# Substitutions in a minibinder against a Sphingobacteriaceae viral A-type inclusion protein

The target is a viral A-type inclusion protein from Sphingobacteriaceae, possibly a single domain of it.

Target sequence: MKIKLNYFLSIVSIITIILPSCRHEVDYKIVREDVIMQHDKLMADDEKLMHHKMQLDTLALSLGKLKVQQPALDTAKVHQEITAINNKLNAASDKMSNWMQQFKTDADGKSNAQAVAYFGAEKVKVTRLDSIYRNLLKESSAYLEKFNVKDDTATHKHQH

Starting binder, the first template: MSEEYERGIKILESLKKKSGRKSSKFIKQILSFLRARAERGDSSNSSRRVRLYIRFILRYIAKQ

A model of the two together, with the target as the first chain:
Amino acid sequence: MKIKLNYFLSIVSIITIILPSCRHEVDYKIVREDVIMQHDKLMADDEKLMHHKMQLDTLALSLGKLKVQQPALDTAKVHQEITAINNKLNAASDKMSNWMQQFKTDADGKSNAQAVAYFGAEKVKVTRLDSIYRNLLKESSAYLEKFNVKDDTATHKHQH
Amino acid sequence: MSEEYERGIKILESLKKKSGRKSSKFIKQILSFLRARAERGDSSNSSRRVRLYIRFILRYIAKQ
Repeated sequence: MKIKLNYFLSIVSIITIILPSCRHEVDYKIVREDVIMQHDKLMADDEKLMHHKMQLDTLALSLGKLKVQQPALDTAKVHQEITAINNKLNAASDKMSNWMQQFKTDADGKSNAQAVAYFGAEKVKVTRLDSIYRNLLKESSAYLEKFNVKDDTATHKHQH
Repeated sequence: MSEEYERGIKILESLKKKSGRKSSKFIKQILSFLRARAERGDSSNSSRRVRLYIRFILRYIAKQ
């Protein structure tokens, strides 16, 4: 009975000691690198999103031709839907540029602990941007598929 | 520093001189991103990274 209680107390003490030790000596440069690496992935996703925007803009320009072939097509509604998607794309681009303008790559005037906290908070913002971009890539792709817009990679080097 | 980073930095410095105050400030921030990557000595994907940043700032400038 008492031996089992003593093991439980010892286990709790070990966990407590380990937790503070895990906070020691994290180099802020590791945390900064994680932010910059996630941002590099976001820049690649931004390129993909701009390709979808080009395809949506092309679709919008072709609606008059589509209406002749499909007189029941509601071109005004399609224009509104493309505009709504493009507004979201522009808002995401604005959020990205605003973050890039605010982000400080150096740790000047900060202790290591302060820099770790700073870059940790910035990681949260970049993760939120990643979710926004991923959702918009899904939305824009799904919309383009409704009009059977092809992936230009299948036509060799006409990738866009 | 790789040739791709050197070339990208030169392009951005030239673009910064030709830009208004708001865009020049943003280009300065982009330069800090590129210099931080160049300091790591990681030359993999440097050409793509430079291209992505240049394209992004050109879109930003076009909206101003």

All structures and binding changes here are computed predictions, with no measurement to confirm them.

## 1. R37E/F56T/R59I

Predicted binding is much weaker, and the template stays. On binder helix 2, R37 forms salt bridges with target E33 and D40, whereas glutamate puts a like charge beside D40. On helix 3, F56 touches target M43, D46, M96, S97 and M100, but threonine reaches only M43. I59 keeps target M50 and loses the bridge to D46. Charge repulsion and lost hydrophobic packing may both contribute.

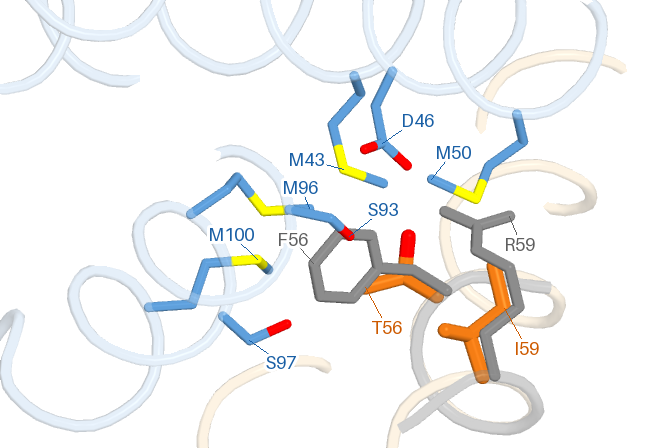
F56T and R59I near target M43, D46, M50 and M100, with old side chains gray, new ones orange and target residues blue. Here and below, any dashes link polar atoms that lie close in one sampled model; the text counts only contacts that most of the models share.

## 2. R51I/L52F

This candidate ranks far worse and is dropped. Isoleucine removes the salt bridge from binder R51 to target E47 and finds no lasting partner. F52 meets the same target residues as leucine: M43, A44 and E47. The lost charge pair is a plausible cause, though the larger ring may also fit poorly.

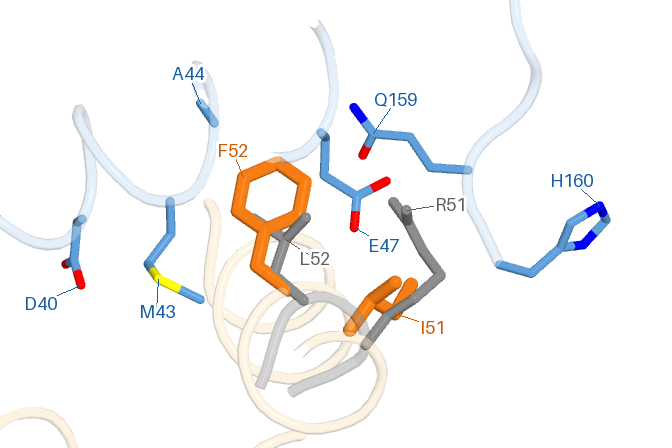
L52F and R51I beside target M43, A44 and E47.

## 3. F26T/S32N/F56N

The candidate ranks far below the template, which is kept. No reliable binding arrangement emerges, so the new contacts are unknown. In the template, binder F26 lies against target S97, M100 and Q101, F56 covers the neighboring methionines, and S32 only grazes target T105. Exchanging both rings for small polar groups probably removes too much nonpolar surface.

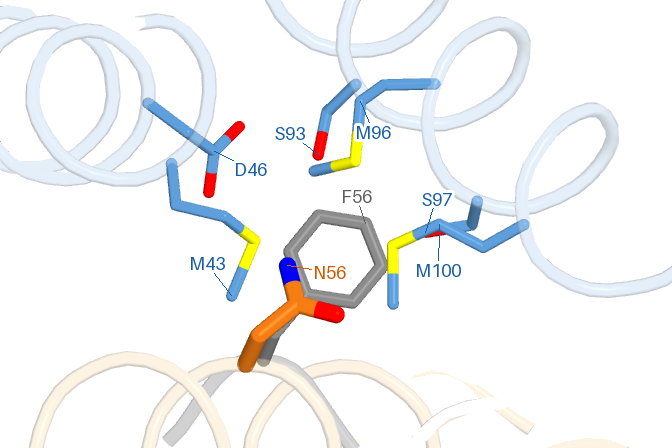
F56N with target M43, M96, S97 and M100.

## 4. F33M/R59K

The modelled interaction gets weaker, so neither substitution is kept. Binder F33 contacts target H39, W99, M100, F103 and T105; methionine lets go of M100 and T105. K59 preserves the contacts with target D46 and M50 and adds a hydrogen bond to S93. Binder Y53 also loses packing against target H39 and M100, so looser contact around M100 may explain the decline.

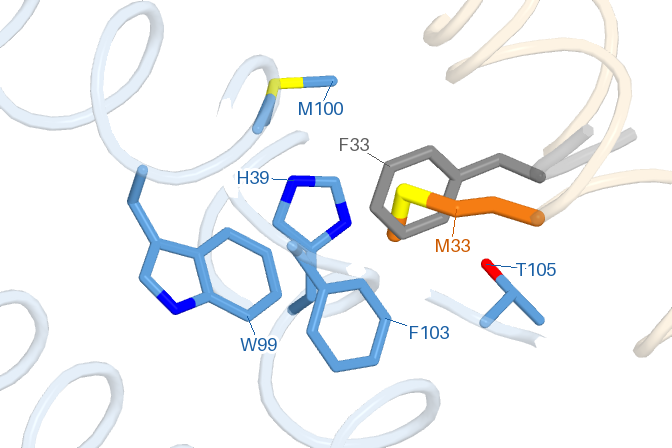
F33M among target H39, W99, M100 and F103.

## 5. F33I/A36Y/R59M

Predicted binding is stronger, and this becomes the template. Binder A36 has no stable partner, but tyrosine reaches across target R32 and I36 and hydrogen-bonds to E33. That added surface may outweigh the loss of F33, whose replacement only brushes the target. M59 stays against target M50 without a salt bridge to D46, while binder R55 shifts its bridge from target E47 to D46. No single substitution can be credited.

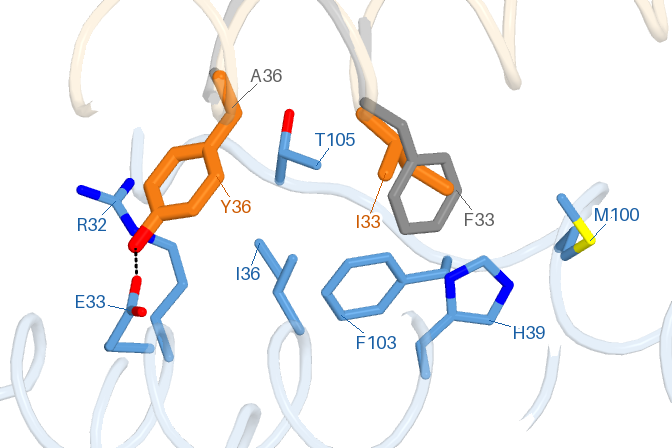
F33I and A36Y near target R32, E33, I36 and H39.

## 6. I30M/F56Y

The pair ranks worse and is set aside. Binder residue 30 keeps its contact with target M100 and, as methionine, also reaches M43. Y56 holds target M43, D46 and M100 but misses M96 and S97, and binder R51 loses its bridge to target E47. The longer residue 30 may crowd the ring, although the two effects cannot be separated.

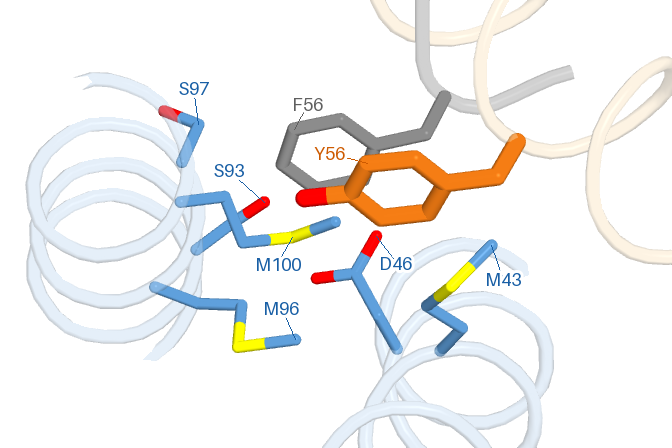
F56Y beside target M43, D46, M96 and M100.

## 7. F26W/R55K

The modelled interaction gets much weaker, leaving the template unchanged. Binder W26 touches target S97 and Q101 but loses M100, suggesting that the larger ring sits poorly here. K55 pairs with target E47 instead of D46, and binder R51 loses its own bridge to E47. Binder Y53 also gives up its hydrogen bond to target H39 and its contact with M100.

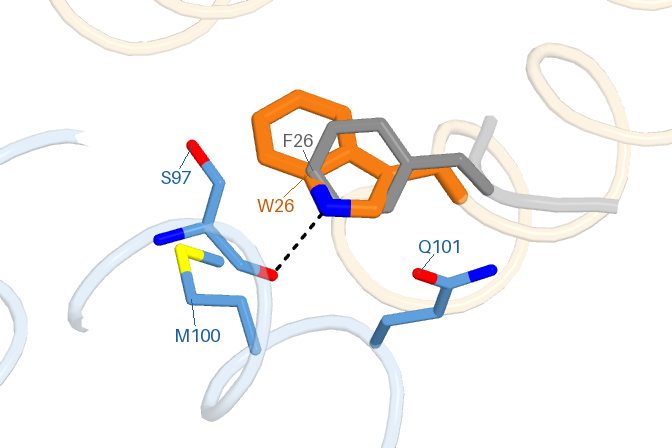
F26W next to target S97, M100 and Q101.

## 8. F26N/I33T/Y36K

This candidate ranks far worse and is discarded. Its placement on the target is too uncertain to assign contacts. All three binder positions become more polar, removing the ring against target M100 and the tyrosine over target R32 and I36. Helix 2 probably retains too little hydrophobic surface, and lysine could also be repelled by target R32.

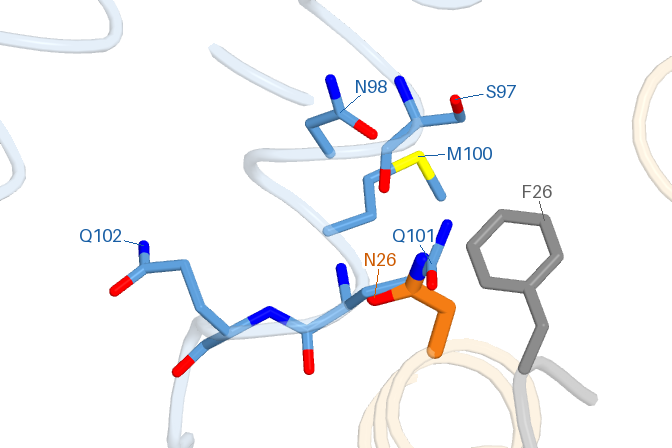
F26N, with the variant laid onto the template's pose, near target S97, M100 and Q101.

## 9. Q29V/Y36W/R48L

Predicted binding is much weaker, and the template stands. Binder V29 still touches target Q101, but its side chain cannot make glutamine's hydrogen bonds to the backbone of Q101 and F103. W36 covers target R32, E33 and I36 without tyrosine's hydrogen bond to E33. Binder R48 only skims target A44, and leucine makes no lasting contact. The missing hydrogen bonds may account for part of the drop.

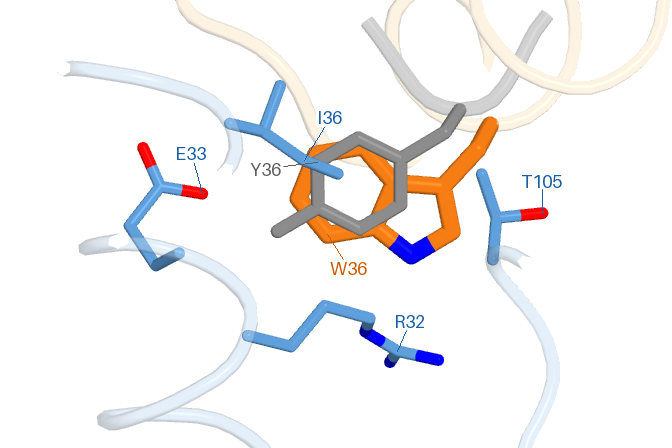
Y36W over target R32, E33 and I36.

## 10. Q29Y/R40S/R55Y

The ranking is far worse, so nothing carries forward. Binder Y29 keeps the backbone hydrogen bond to target Q101 but loses the one to F103. S40 gives up the salt bridge to target E33, and Y55 offers target D46 a hydrogen bond in place of a charge pair. Binder Y53 also separates from target H39 and M100. Removing two arginines from this acidic face is a likely cost.

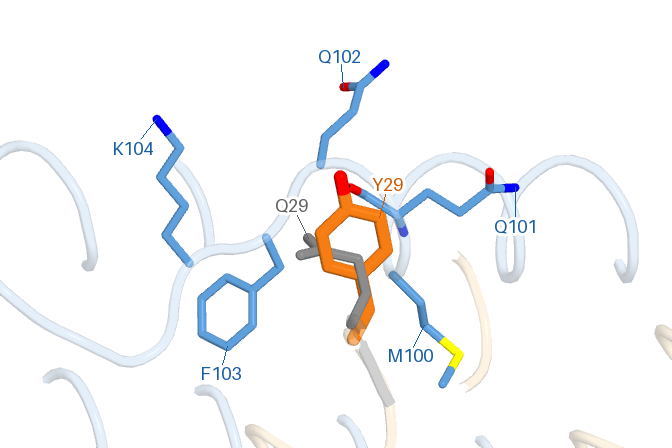
Q29Y alongside target M100, Q101 and F103.

## 11. F26L/S32A

The modelled interaction gets stronger, and both substitutions enter the template. Binder L26 keeps all of phenylalanine's partners, target S97, M100 and Q101, while binder Q29 gains contact with M100. A32, like serine, only grazes target T105. The contacts change too little to explain the gain clearly; leucine may fit more easily, and alanine may steady helix 2.

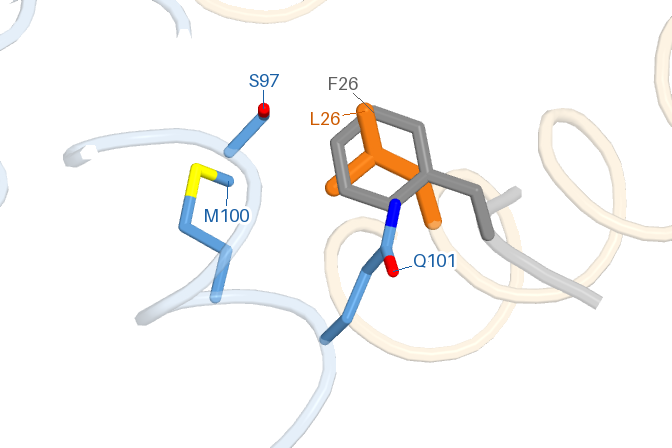
F26L against target S97, M100 and Q101.

## 12. R51M/R55W/F56Q

This candidate ranks far worse, and the template is retained. The complex cannot be modelled with confidence. The substitutions remove the binder arginines that pair with target E47 and D46, and put a polar amide where F56 meets target M43, M96 and M100. Helix 3 probably suffers from losing charge pairing and hydrophobic packing together.

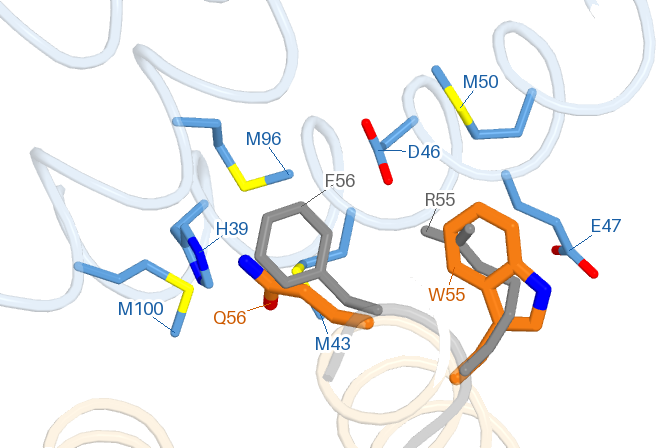
F56Q and R55W near target M43, D46, E47 and M100.

## 13. R49K/M59F

Predicted binding is weaker, so the pair is not adopted. Binder K49 keeps arginine's salt bridge to target D40, and F59 rests against target M50 as methionine does. Only a contact between binder Y36 and target T105 disappears, which leaves the decline largely unexplained.

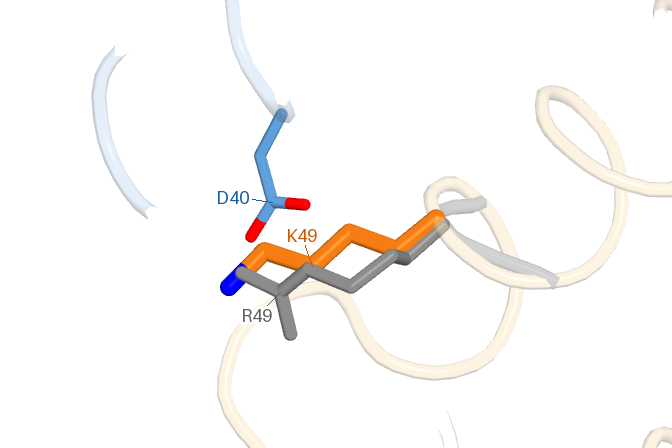
R49K beside target D40.

## 14. Q29G/R37L/F56Y

The candidate ranks better and takes over as the template. Binder Y56 keeps all five of phenylalanine's partners and adds hydrogen bonds to the backbone of target S93 and S97. L37 trades salt bridges with target E33 and D40 for nonpolar contact with I36. G29 loses the hydrogen bond to target F103, while binder I33 gains contact with that residue.

F56Y also appears in candidate 6, which ranks worse and lacks these backbone bonds. Its value therefore seems to depend on the surrounding residues, and the gain belongs to the combination.

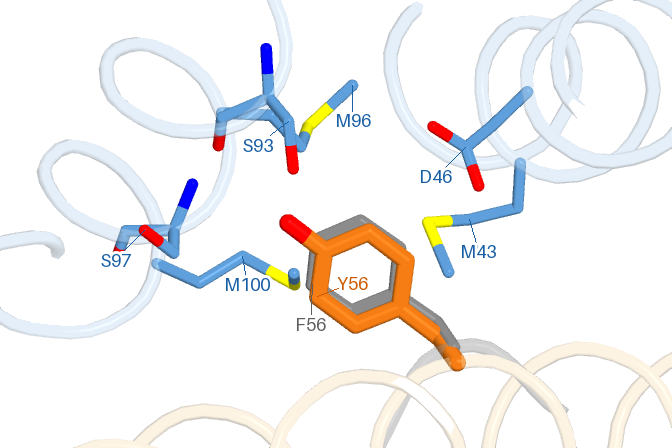
F56Y with target M43, S93, M96, S97 and M100.

## 15. G20N/K25D/D42R

Predicted binding is about the same, and the template remains. Binder positions 20 and 42 lie in loops and have no persistent target contact before or after. D25 touches target Q101 more lightly than lysine does, while binder K22 gains a backbone hydrogen bond to it. These peripheral changes appear to matter little or to offset one another.

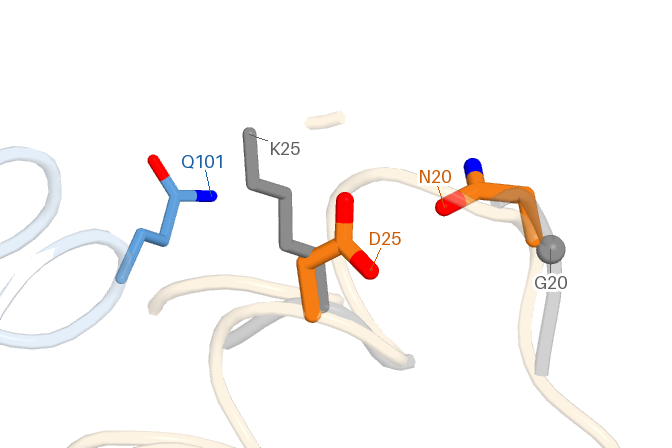
K25D and G20N, shown with target Q101.

## 16. L37A/R40T/Y53D

The ranking is far worse, and the template is kept. No dependable bound structure is predicted. Alanine shortens the binder side chain against target I36, and threonine removes the charge paired with target E33. Binder Y53 hydrogen-bonds to target H39 and lies against M43; aspartate lacks its ring and would bring negative charge near target D40. Any of these could contribute.

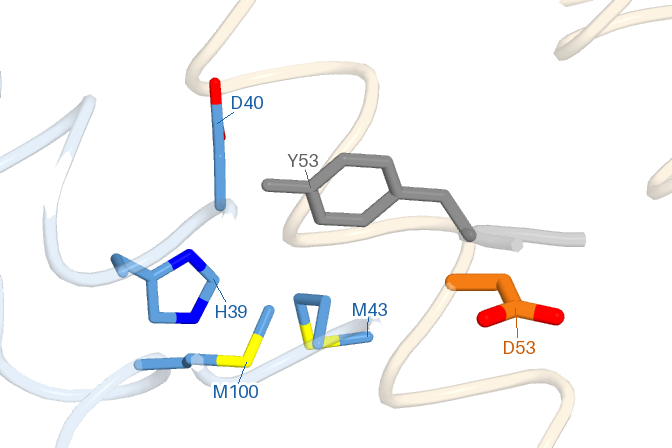
Y53D near target H39, D40 and M43.

## What the predictions favor

Candidate 14 is the best design overall and ranks far better than the start, with a confidently modelled interface. It carries F26L/Q29G/S32A/F33I/A36Y/R37L/F56Y/R59M.

Final binder: MSEEYERGIKILESLKKKSGRKSSKLIKGILAILRYLAERGDSSNSSRRVRLYIRYILMYIAKQ

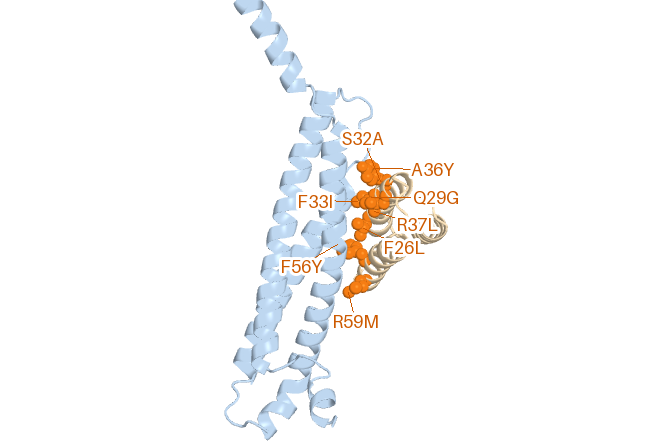
The final complex, with the target pale blue, the binder pale orange and side chains that differ from the start as orange spheres.

The predictions favor hydrophobic cover for target M43, M96 and M100. Binder position 56 suits an aromatic ring, with tyrosine able to reach the target backbone in the right surroundings. Leucine suits position 26, supported by I30 and I33 around target M100. Binder L52 and Y53 flank target M43, with Y53 hydrogen-bonding to H39, and M59 meets target M50. Binder Y36 and L37 cover target I36, with the tyrosine also bonding to E33.

Around this core, the acidic target helix favors arginine at binder positions 40, 49, 51 and 55, paired with target E33, D40, E47 and D46 respectively. Binder positions 37 and 59 can give up their salt bridges for nonpolar contacts.

The predictions disfavor small or strongly polar replacements at binder 26, 53 and 56, tryptophan at 26 or 36, negative charge near target D40, and loss of the four paired arginines. Every candidate combines substitutions, so these preferences are inferred from groups of changes.